Notebook: a nanobody against a Malvaceae disease resistance protein

The target is a member of the disease resistance protein family from Malvaceae, and the chain used here may be only one domain of it. Proteins of this family help plants detect pathogens. The binder is a nanobody of 118 residues, numbered sequentially along the chain shown rather than by an antibody scheme. The structures are computed, and every effect on binding is a reasonable guess from a structure prediction model, not a measurement.

Target sequence: MRGPNIVVSTLCNKCLKLGLRAFNGKKMVCSAECFPKLDSLTLLGLFYLEEWKVDEGAMPTLRHLEIENCRKLKMLPDGLRFITTLRYLKIERMPMAFQDKLVEGGEDFYKVQHVPSIILPTVYLSYDP

Starting nanobody sequence: QVQLVESGGGLVQAGGSLRLSCAASGSILSFNSVGWYRQAPGKERELVAAIRIGRDKTYYADSVKGRFTISRDNAKNTVYLQMNSLKPEDTAVYYCAARDRSIGERYWGQGTQVTVSS

A model of the two together, with the target as the first chain:
């Protein structure tokens, strides 16, 4: 756990929001058994983040994940496939190439296919007659 | 609650063609994606083709590429799978699945049987 400034705007103690300038590194690693009681994680505007690694056994109770405006992040970590508690994934303001990886047939689909609810941006429906 | 109904399955000779339809009870514009899966006896369900609604981004499994085509008709709220040059190994129950855009949940149809005889 690298602790840049954490902006927490939640109703519970099991929530972590990493907002603007909270993490300035290029690589984030969540090691096995990290955040053992974390229920909700939000990555917001981590402008330098390029690589996110999640080891098997990390965040074992995570249920909610949001990723917004992390423009340099190329792919989801392989370790998300082990987080079988994950119920909700929301992606906002991410490059189209990132989003395309998360739907059926995409390279990252196997990492999140177990997640019951996956919310992707709606902007493209307004431009497709 | 959204309902998906497959139709167009049946018995066909090898080399023949079938067109499957997946009719939605509401607008398909409410989905972010629609996929066709198939499951043969004794095998796991596999993704065959998919289309991201709102883009012309499609996916095909290697085993059907060049033979199958997925398409949509927004006015009819229907997604199609055109299956050409059918082979006995294409025999399976075919299911359509769609992921709702607003709540992100996936819905499945009941399936339609496709049987390809030699």

In the starting model, the nanobody sits on a strand and the loops around it. From CDR3, the binder's Gly104 pairs backbone to backbone with the target's Ile118, and the backbone of Ile103 hydrogen-bonds to the target's Ser117. The side chain of Arg99 reaches the backbone of the target's Pro116 and lies against Ile118, while Arg101 rests on Thr122. The other half of the contact is acidic. The target's Glu104 receives a hydrogen bond from Ser33 in CDR1 and a salt bridge from Arg106 in CDR3, with Leu47 and Ala50 close against it. In CDR2, Arg52 and Arg55 both form salt bridges with the target's Asp100, and Tyr59 lies on Gly105. Each variant below changes one or two residues of the parent sequence, meaning the best design so far.

The first variant is Phe31His + Gly104Val. Binding affinity following this pair of mutations turns out far lower in the prediction, so the parent sequence stays as it is. Phe31, in CDR1, has no steady contact with the target, whereas Gly104 makes the backbone pairing with Ile118. In the variant, the model no longer settles on a trustworthy placement for either residue. The bulkier valine may crowd the strand pairing, but histidine arrives with it, so the loss cannot be pinned on one mutation.

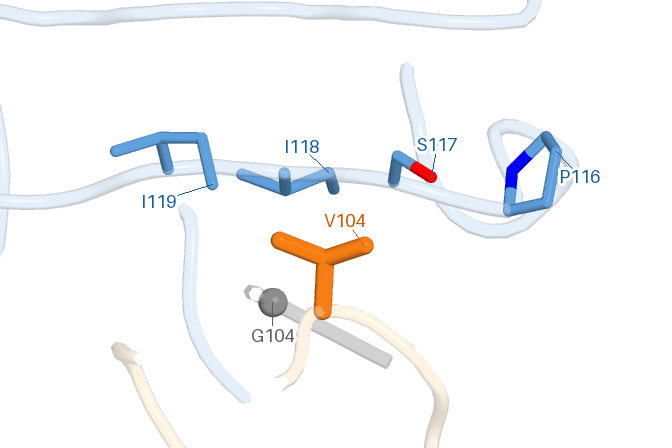
Close-up of Gly104Val, with the old side chain in gray, the new one in orange and the target's Pro116, Ser117, Ile118 and Ile119 in blue. Throughout, dashed lines are the polar contacts of just the one model drawn; only those that persist from model to model count as bonds in the text.

The next variant is Ser33Gly + Arg101Glu. Predicted binding after these mutations is weaker, and the parent sequence is kept. Glycine at 33 has no side chain to replace serine's hydrogen bond to the target's Glu104. Glu101, in CDR3, does well on paper: it still lies against the target's Thr122 and adds hydrogen bonds to it, including one to its backbone. The lost polar contact at Glu104 probably matters more than those gains, though the two mutations are not separated.

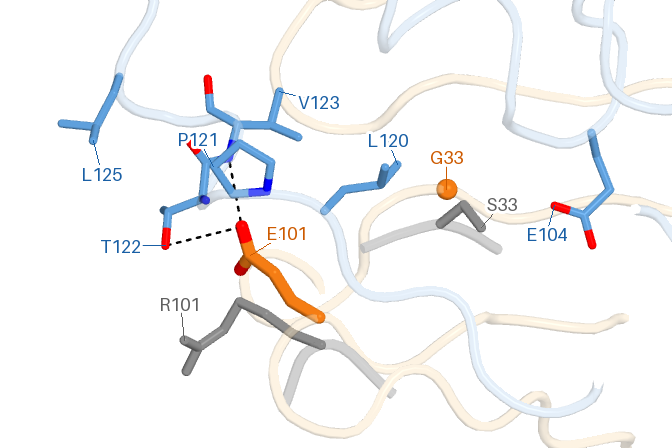
Close-up of Arg101Glu and Ser33Gly, with the target's Glu104, Leu120, Pro121, Thr122, Val123 and Leu125.

Ser33His is tried alone. For this variant, binding to the target probably persists about unchanged, and the parent sequence keeps its serine. Histidine retains the hydrogen bond to the target's Glu104 and also rests against that residue. Both side chains are polar and can satisfy the glutamate, which may be why the exchange is close to neutral.

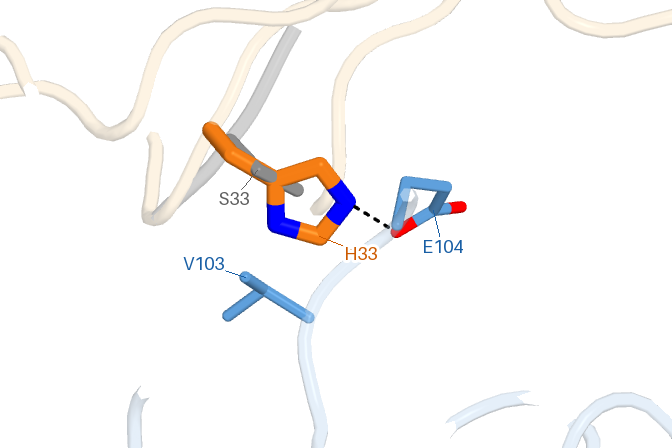
Close-up of Ser33His, with the target's Val103 and Glu104.

Next comes Arg52Asn + Glu105Leu. With both installed, the model expects the binder to prove superior, and the pair is carried into the parent sequence. In CDR2, Arg52 gives up its hydrogen bond to the target's Gln99 and its salt bridge with Asp100; Asn52 keeps only the packing on Val103. In CDR3, Glu105 hardly meets the target's Pro116, while Leu105 lies firmly against Pro116 and Ser117. A plausible reading is that the new nonpolar contact outweighs the lost charge pairing, especially as Arg55 still serves Asp100. The pair was scored together, so that remains an inference.

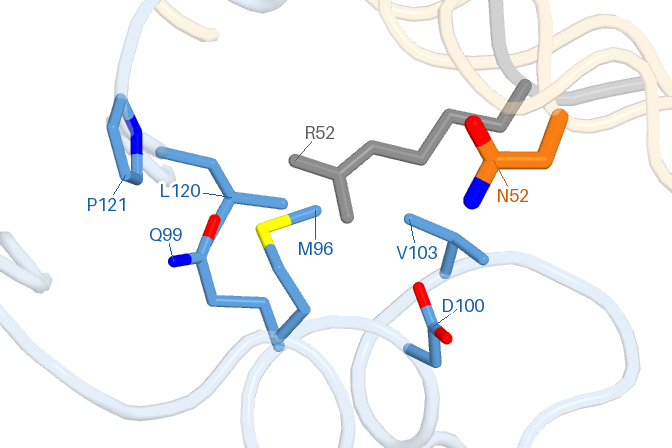
Close-up of Arg52Asn, with the target's Met96, Gln99, Asp100, Val103, Leu120 and Pro121.

The following variant is Tyr59Arg + Arg101Gly. Binding affinity following these mutations turns out about unchanged in the prediction, and neither is adopted. Tyr59, in CDR2, lies on the target's Gly105; Arg59 does the same and adds a side-chain hydrogen bond to that glycine's backbone. At 101, glycine loses the packing on Thr122 and only grazes Leu120. Around Glu104, Ser33 shifts its hydrogen bond from the side chain to the backbone, and Leu47 loses its contact. A gain at 59 may be offset by a loss at 101, but this variant alone cannot show it.

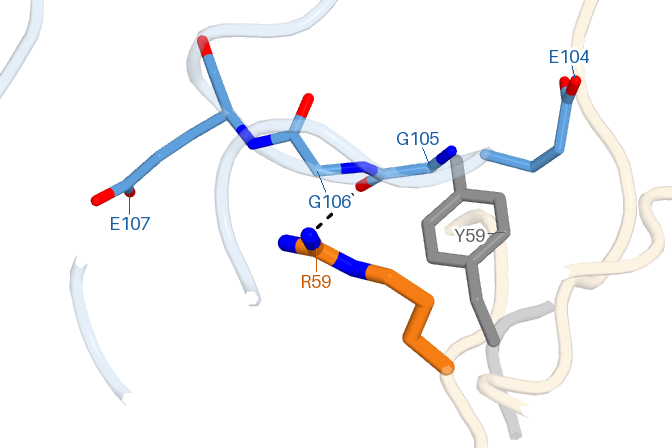
Close-up of Tyr59Arg, with the target's Glu104, Gly105, Gly106 and Glu107.

Gly54Asn + Ile103Thr is next. Predicted binding after these mutations is stronger, and both enter the parent sequence. Gly54, in CDR2, only grazes the target's Val123 and Tyr124, and Asn54 has no steady contact at all. In CDR3, Thr103 keeps the hydrogen bond that Ile103 makes through its backbone to Ser117. The contacts therefore do not explain the improvement, and credit cannot be divided between the two.

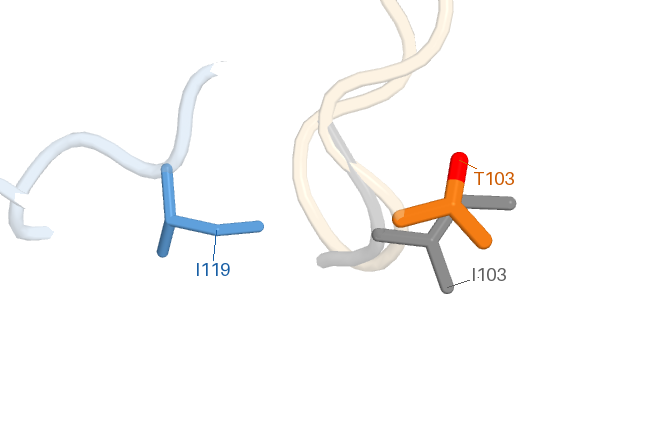
Close-up of Ile103Thr, with the target's Ile119.

Asn32Gln, in CDR1, is tested singly. For this variant, binding to the target probably persists about unchanged, so the parent sequence keeps asparagine. Asn32 only brushes Ile118 and Leu120; the longer glutamine hydrogen-bonds to the backbone of both and packs on Leu120. Lys57 also gains a salt bridge with the target's Asp100, and Arg99 gains one with Glu104. Against this, Tyr37 loses its contacts with Glu104, and Arg55 no longer packs on Asp100. New contacts in one place seem to be paid for in another.

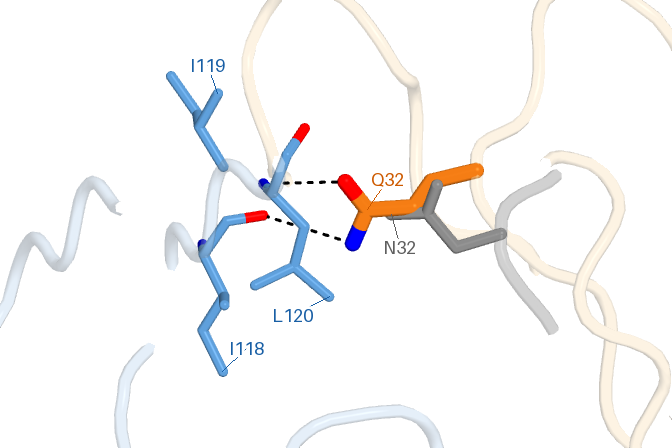
Close-up of Asn32Gln, with the target's Ile118, Ile119 and Leu120.

Ser33Arg returns to the CDR1 position facing the target's Glu104. With arginine installed, the binder is expected to prove inferior, and serine stays. In the current parent sequence, Ser33 packs on Val103 and hydrogen-bonds to Glu104. Arg33 keeps the packing and exchanges the hydrogen bond for a salt bridge, which looks attractive by itself. However, Tyr37 and Ala50 both lose their contacts with Glu104. The large side chain perhaps displaces these neighbors, so that one stronger-looking contact replaces several.

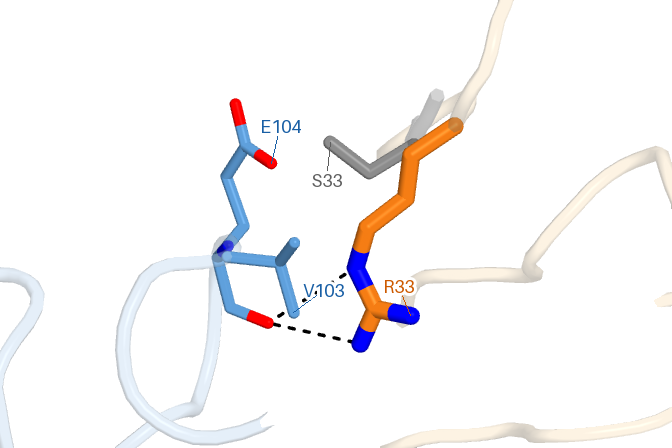
Close-up of Ser33Arg, with the target's Val103 and Glu104.

The next variant is Arg55Glu + Thr103Asp. Binding affinity following these mutations turns out far lower in the prediction, and the parent sequence is retained. Arg55, in CDR2, packs on the target's Met96 and Asp100 and forms a salt bridge with the aspartate. Glu55 still touches Met96 but puts a negative charge near Asp100, turning attraction into repulsion. Asp103 keeps the backbone hydrogen bond to Ser117. The charge reversal at 55 is the likelier cause, although a contribution from Asp103 is not excluded.

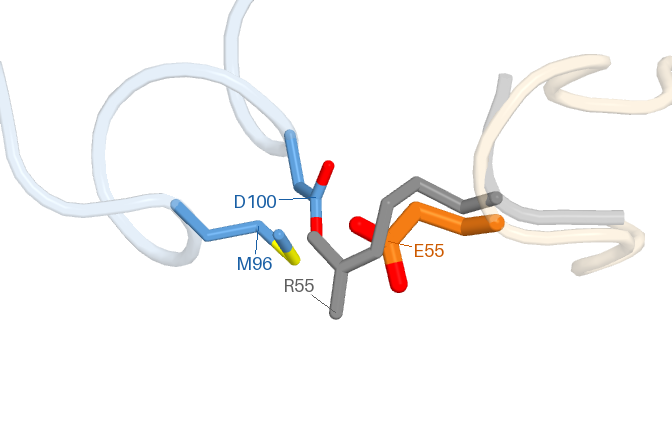
Close-up of Arg55Glu, with the target's Met96 and Asp100.

Arg99Leu + Ser102Asn changes two CDR3 positions. Predicted binding after these mutations is about the same, and neither is taken up. Arg99 hydrogen-bonds to the backbone of the target's Pro116 and packs on Ile118; Leu99 only skims Val103, Ile118 and Leu120. At 102, serine and asparagine alike barely meet Ile119. Losing the visible contacts of Arg99 seems to cost little here, and the remaining contacts do not say why.

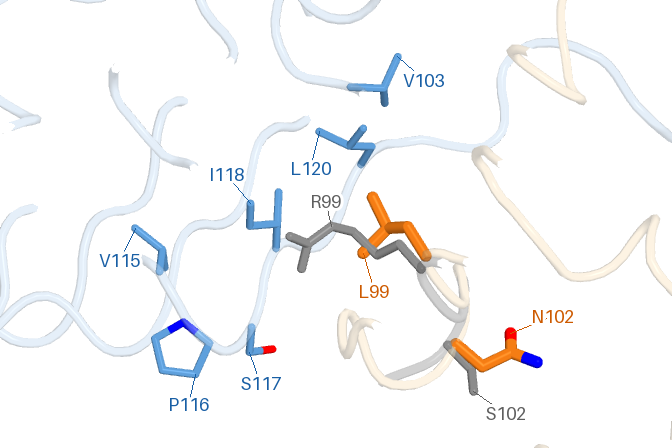
Close-up of Arg99Leu and Ser102Asn, with the target's Val103, Val115, Pro116, Ser117, Ile118 and Leu120.

Ser33Glu + Arg101Leu follows. For this variant, binding to the target probably deteriorates by a large margin, and the parent sequence stands. Ser33 normally hydrogen-bonds to the target's Glu104, and Arg101 packs on Thr122. With both changed, the model gives no dependable placement for either residue. Glutamate at 33 would bring like charge towards Glu104, a reasonable suspect, but the part played by Leu101 is unresolved.

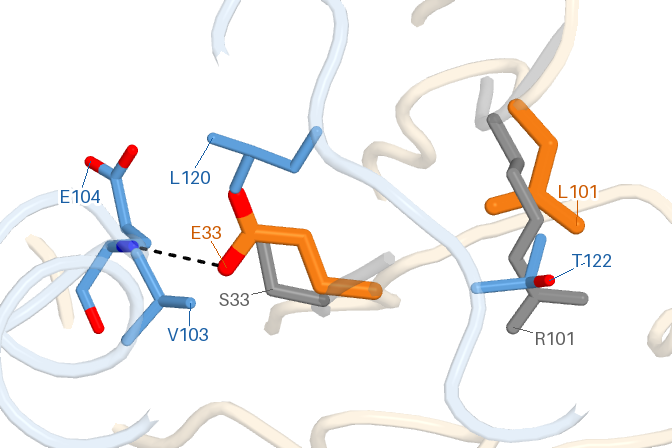
Close-up of Ser33Glu and Arg101Leu, with the target's Val103, Glu104, Leu120 and Thr122.

Next is Asn32Thr + Gly104Arg. With these installed, the prediction is a far inferior binder, and the parent sequence does not change. The nanobody adopts a different pose: Thr32 now grazes the target's Asp100 and Val103, while Arg104 hydrogen-bonds to Gln99 and packs on Leu120. Gly104's backbone pairing with Ile118 is gone. Arginine's bulk may be incompatible with the original strand contact, but threonine changes at the same time.

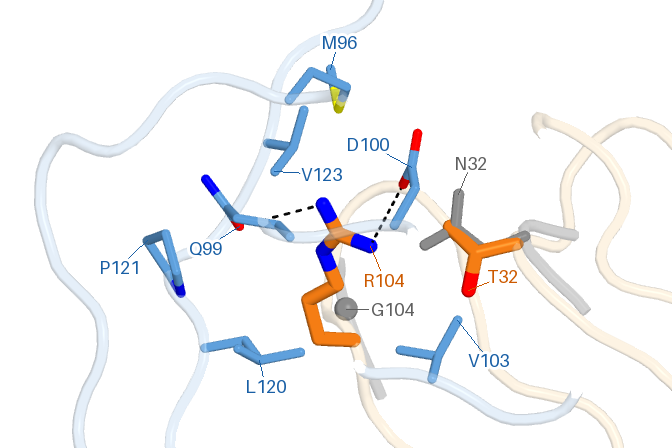
Close-up of Gly104Arg and Asn32Thr, with the old binder laid onto the new pose and the target's Met96, Gln99, Asp100, Val103, Leu120, Pro121 and Val123.

Gly104Arg is then made alone. Binding affinity following this mutation turns out far lower in the prediction, and glycine remains in the parent sequence. The model finds no reliable placement for Arg104, where Gly104 had paired with the backbone of the target's Ile118. This isolates the arginine: it is enough by itself to bring a large predicted loss, most simply because its long side chain does not suit this close contact.

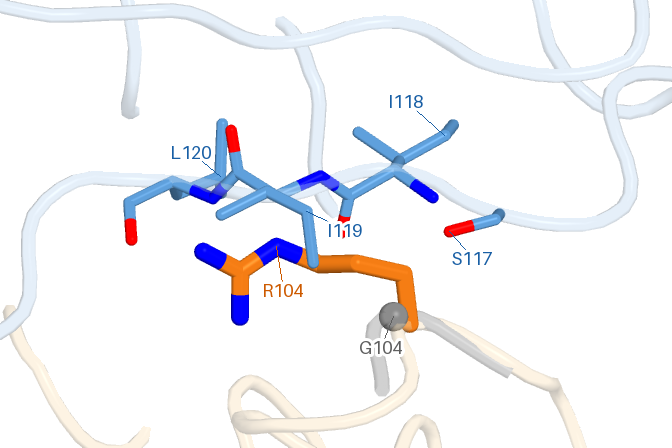
Close-up of Gly104Arg, laid onto the earlier design's pose, with the target's Ser117, Ile118, Ile119 and Leu120.

Asn52Leu + Leu105Glu revisits two positions already changed in the parent sequence. Predicted binding after these mutations is far weaker, so Asn52 and Leu105 stay. Leu52 still packs on the target's Val103, but Glu105 merely touches Pro116 and loses the packing on Ser117. Tyr37 also loses its hydrogen bond to Glu104, and Arg55 its packing on Asp100. The lost nonpolar contact at 105 is a likely contributor, though Leu52 could also be at fault.

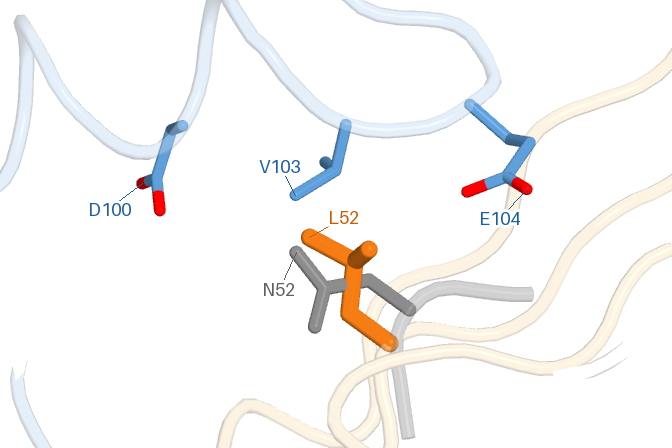
Close-up of Asn52Leu, with the target's Asp100, Val103 and Glu104.

Tyr59Arg now appears without a partner. For this variant, binding to the target probably improves, and Arg59 joins the parent sequence. As before, arginine stays on the target's Gly105 and adds a hydrogen bond to its backbone. Arg106 gains packing on Phe109, while Ser33 moves its hydrogen bond to the backbone of Glu104 and packs on that residue. Tyr37 and Leu47 lose packing there. The added polar contact at 59 fits the gain. The earlier neutral result came with Arg101Gly and in a different parent sequence, so either could account for the difference.

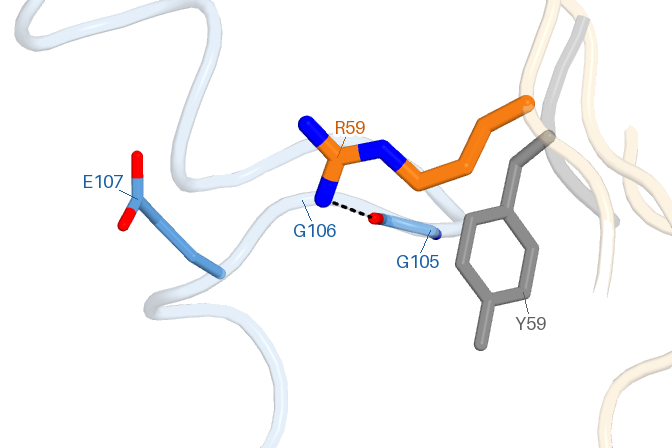
Close-up of Tyr59Arg, with the target's Gly105, Gly106 and Glu107.

The parent sequence now stands as the best design overall, with Arg52Asn, Gly54Asn, Tyr59Arg, Ile103Thr and Glu105Leu. It is predicted to bind far better than the starting nanobody, and its modelled interface is confident.

Final nanobody sequence: QVQLVESGGGLVQAGGSLRLSCAASGSILSFNSVGWYRQAPGKERELVAAININRDKTRYADSVKGRFTISRDNAKNTVYLQMNSLKPEDTAVYYCAARDRSTGLRYWGQGTQVTVSS

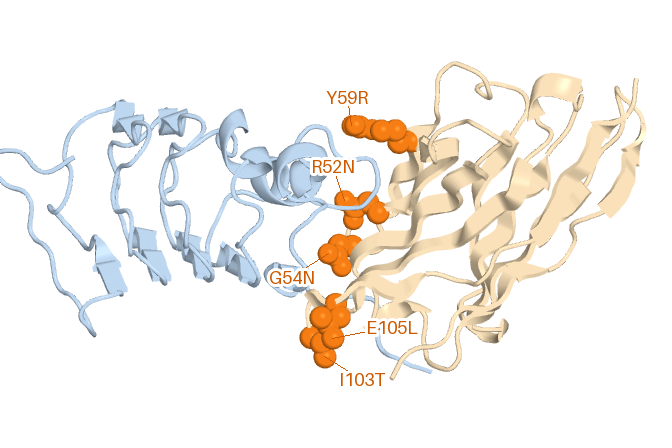
The whole final complex, with the target in pale blue, the binder in pale orange and the side chains that differ from the start as orange spheres.

What this target wants, as far as the predictions favor anything, is a snug CDR3 against its strand and well-placed polar or positive groups around its acidic loop. Gly104 is the clearest requirement: it pairs with the target's Ile118, arginine there is strongly disfavored even alone, and valine appears only in a losing pair. Beside it, Thr103 keeps the backbone contact with Ser117, and a nonpolar Leu105 is favored over glutamate, though always in paired tests. Near the target's Asp100, a positive Arg55 is favored and an acid is best avoided. Arg106 supplies a positive partner for Glu104. At 33, a modest polar side chain suits Glu104: serine and histidine score alike, arginine does worse despite its salt bridge, and glycine and glutamate occur only in losing pairs. Arg59 is favored for its reach to the backbone of Gly105. Asn52 serves well, hydrogen-bonding to Asp100 in the final model, so not every position near an acid needs a positive charge. Positions 32 and 99 look more tolerant, since Asn32Gln alone and Arg99Leu in a pair change little. The broader lesson is that an added contact is worth having only if the neighboring contacts survive it.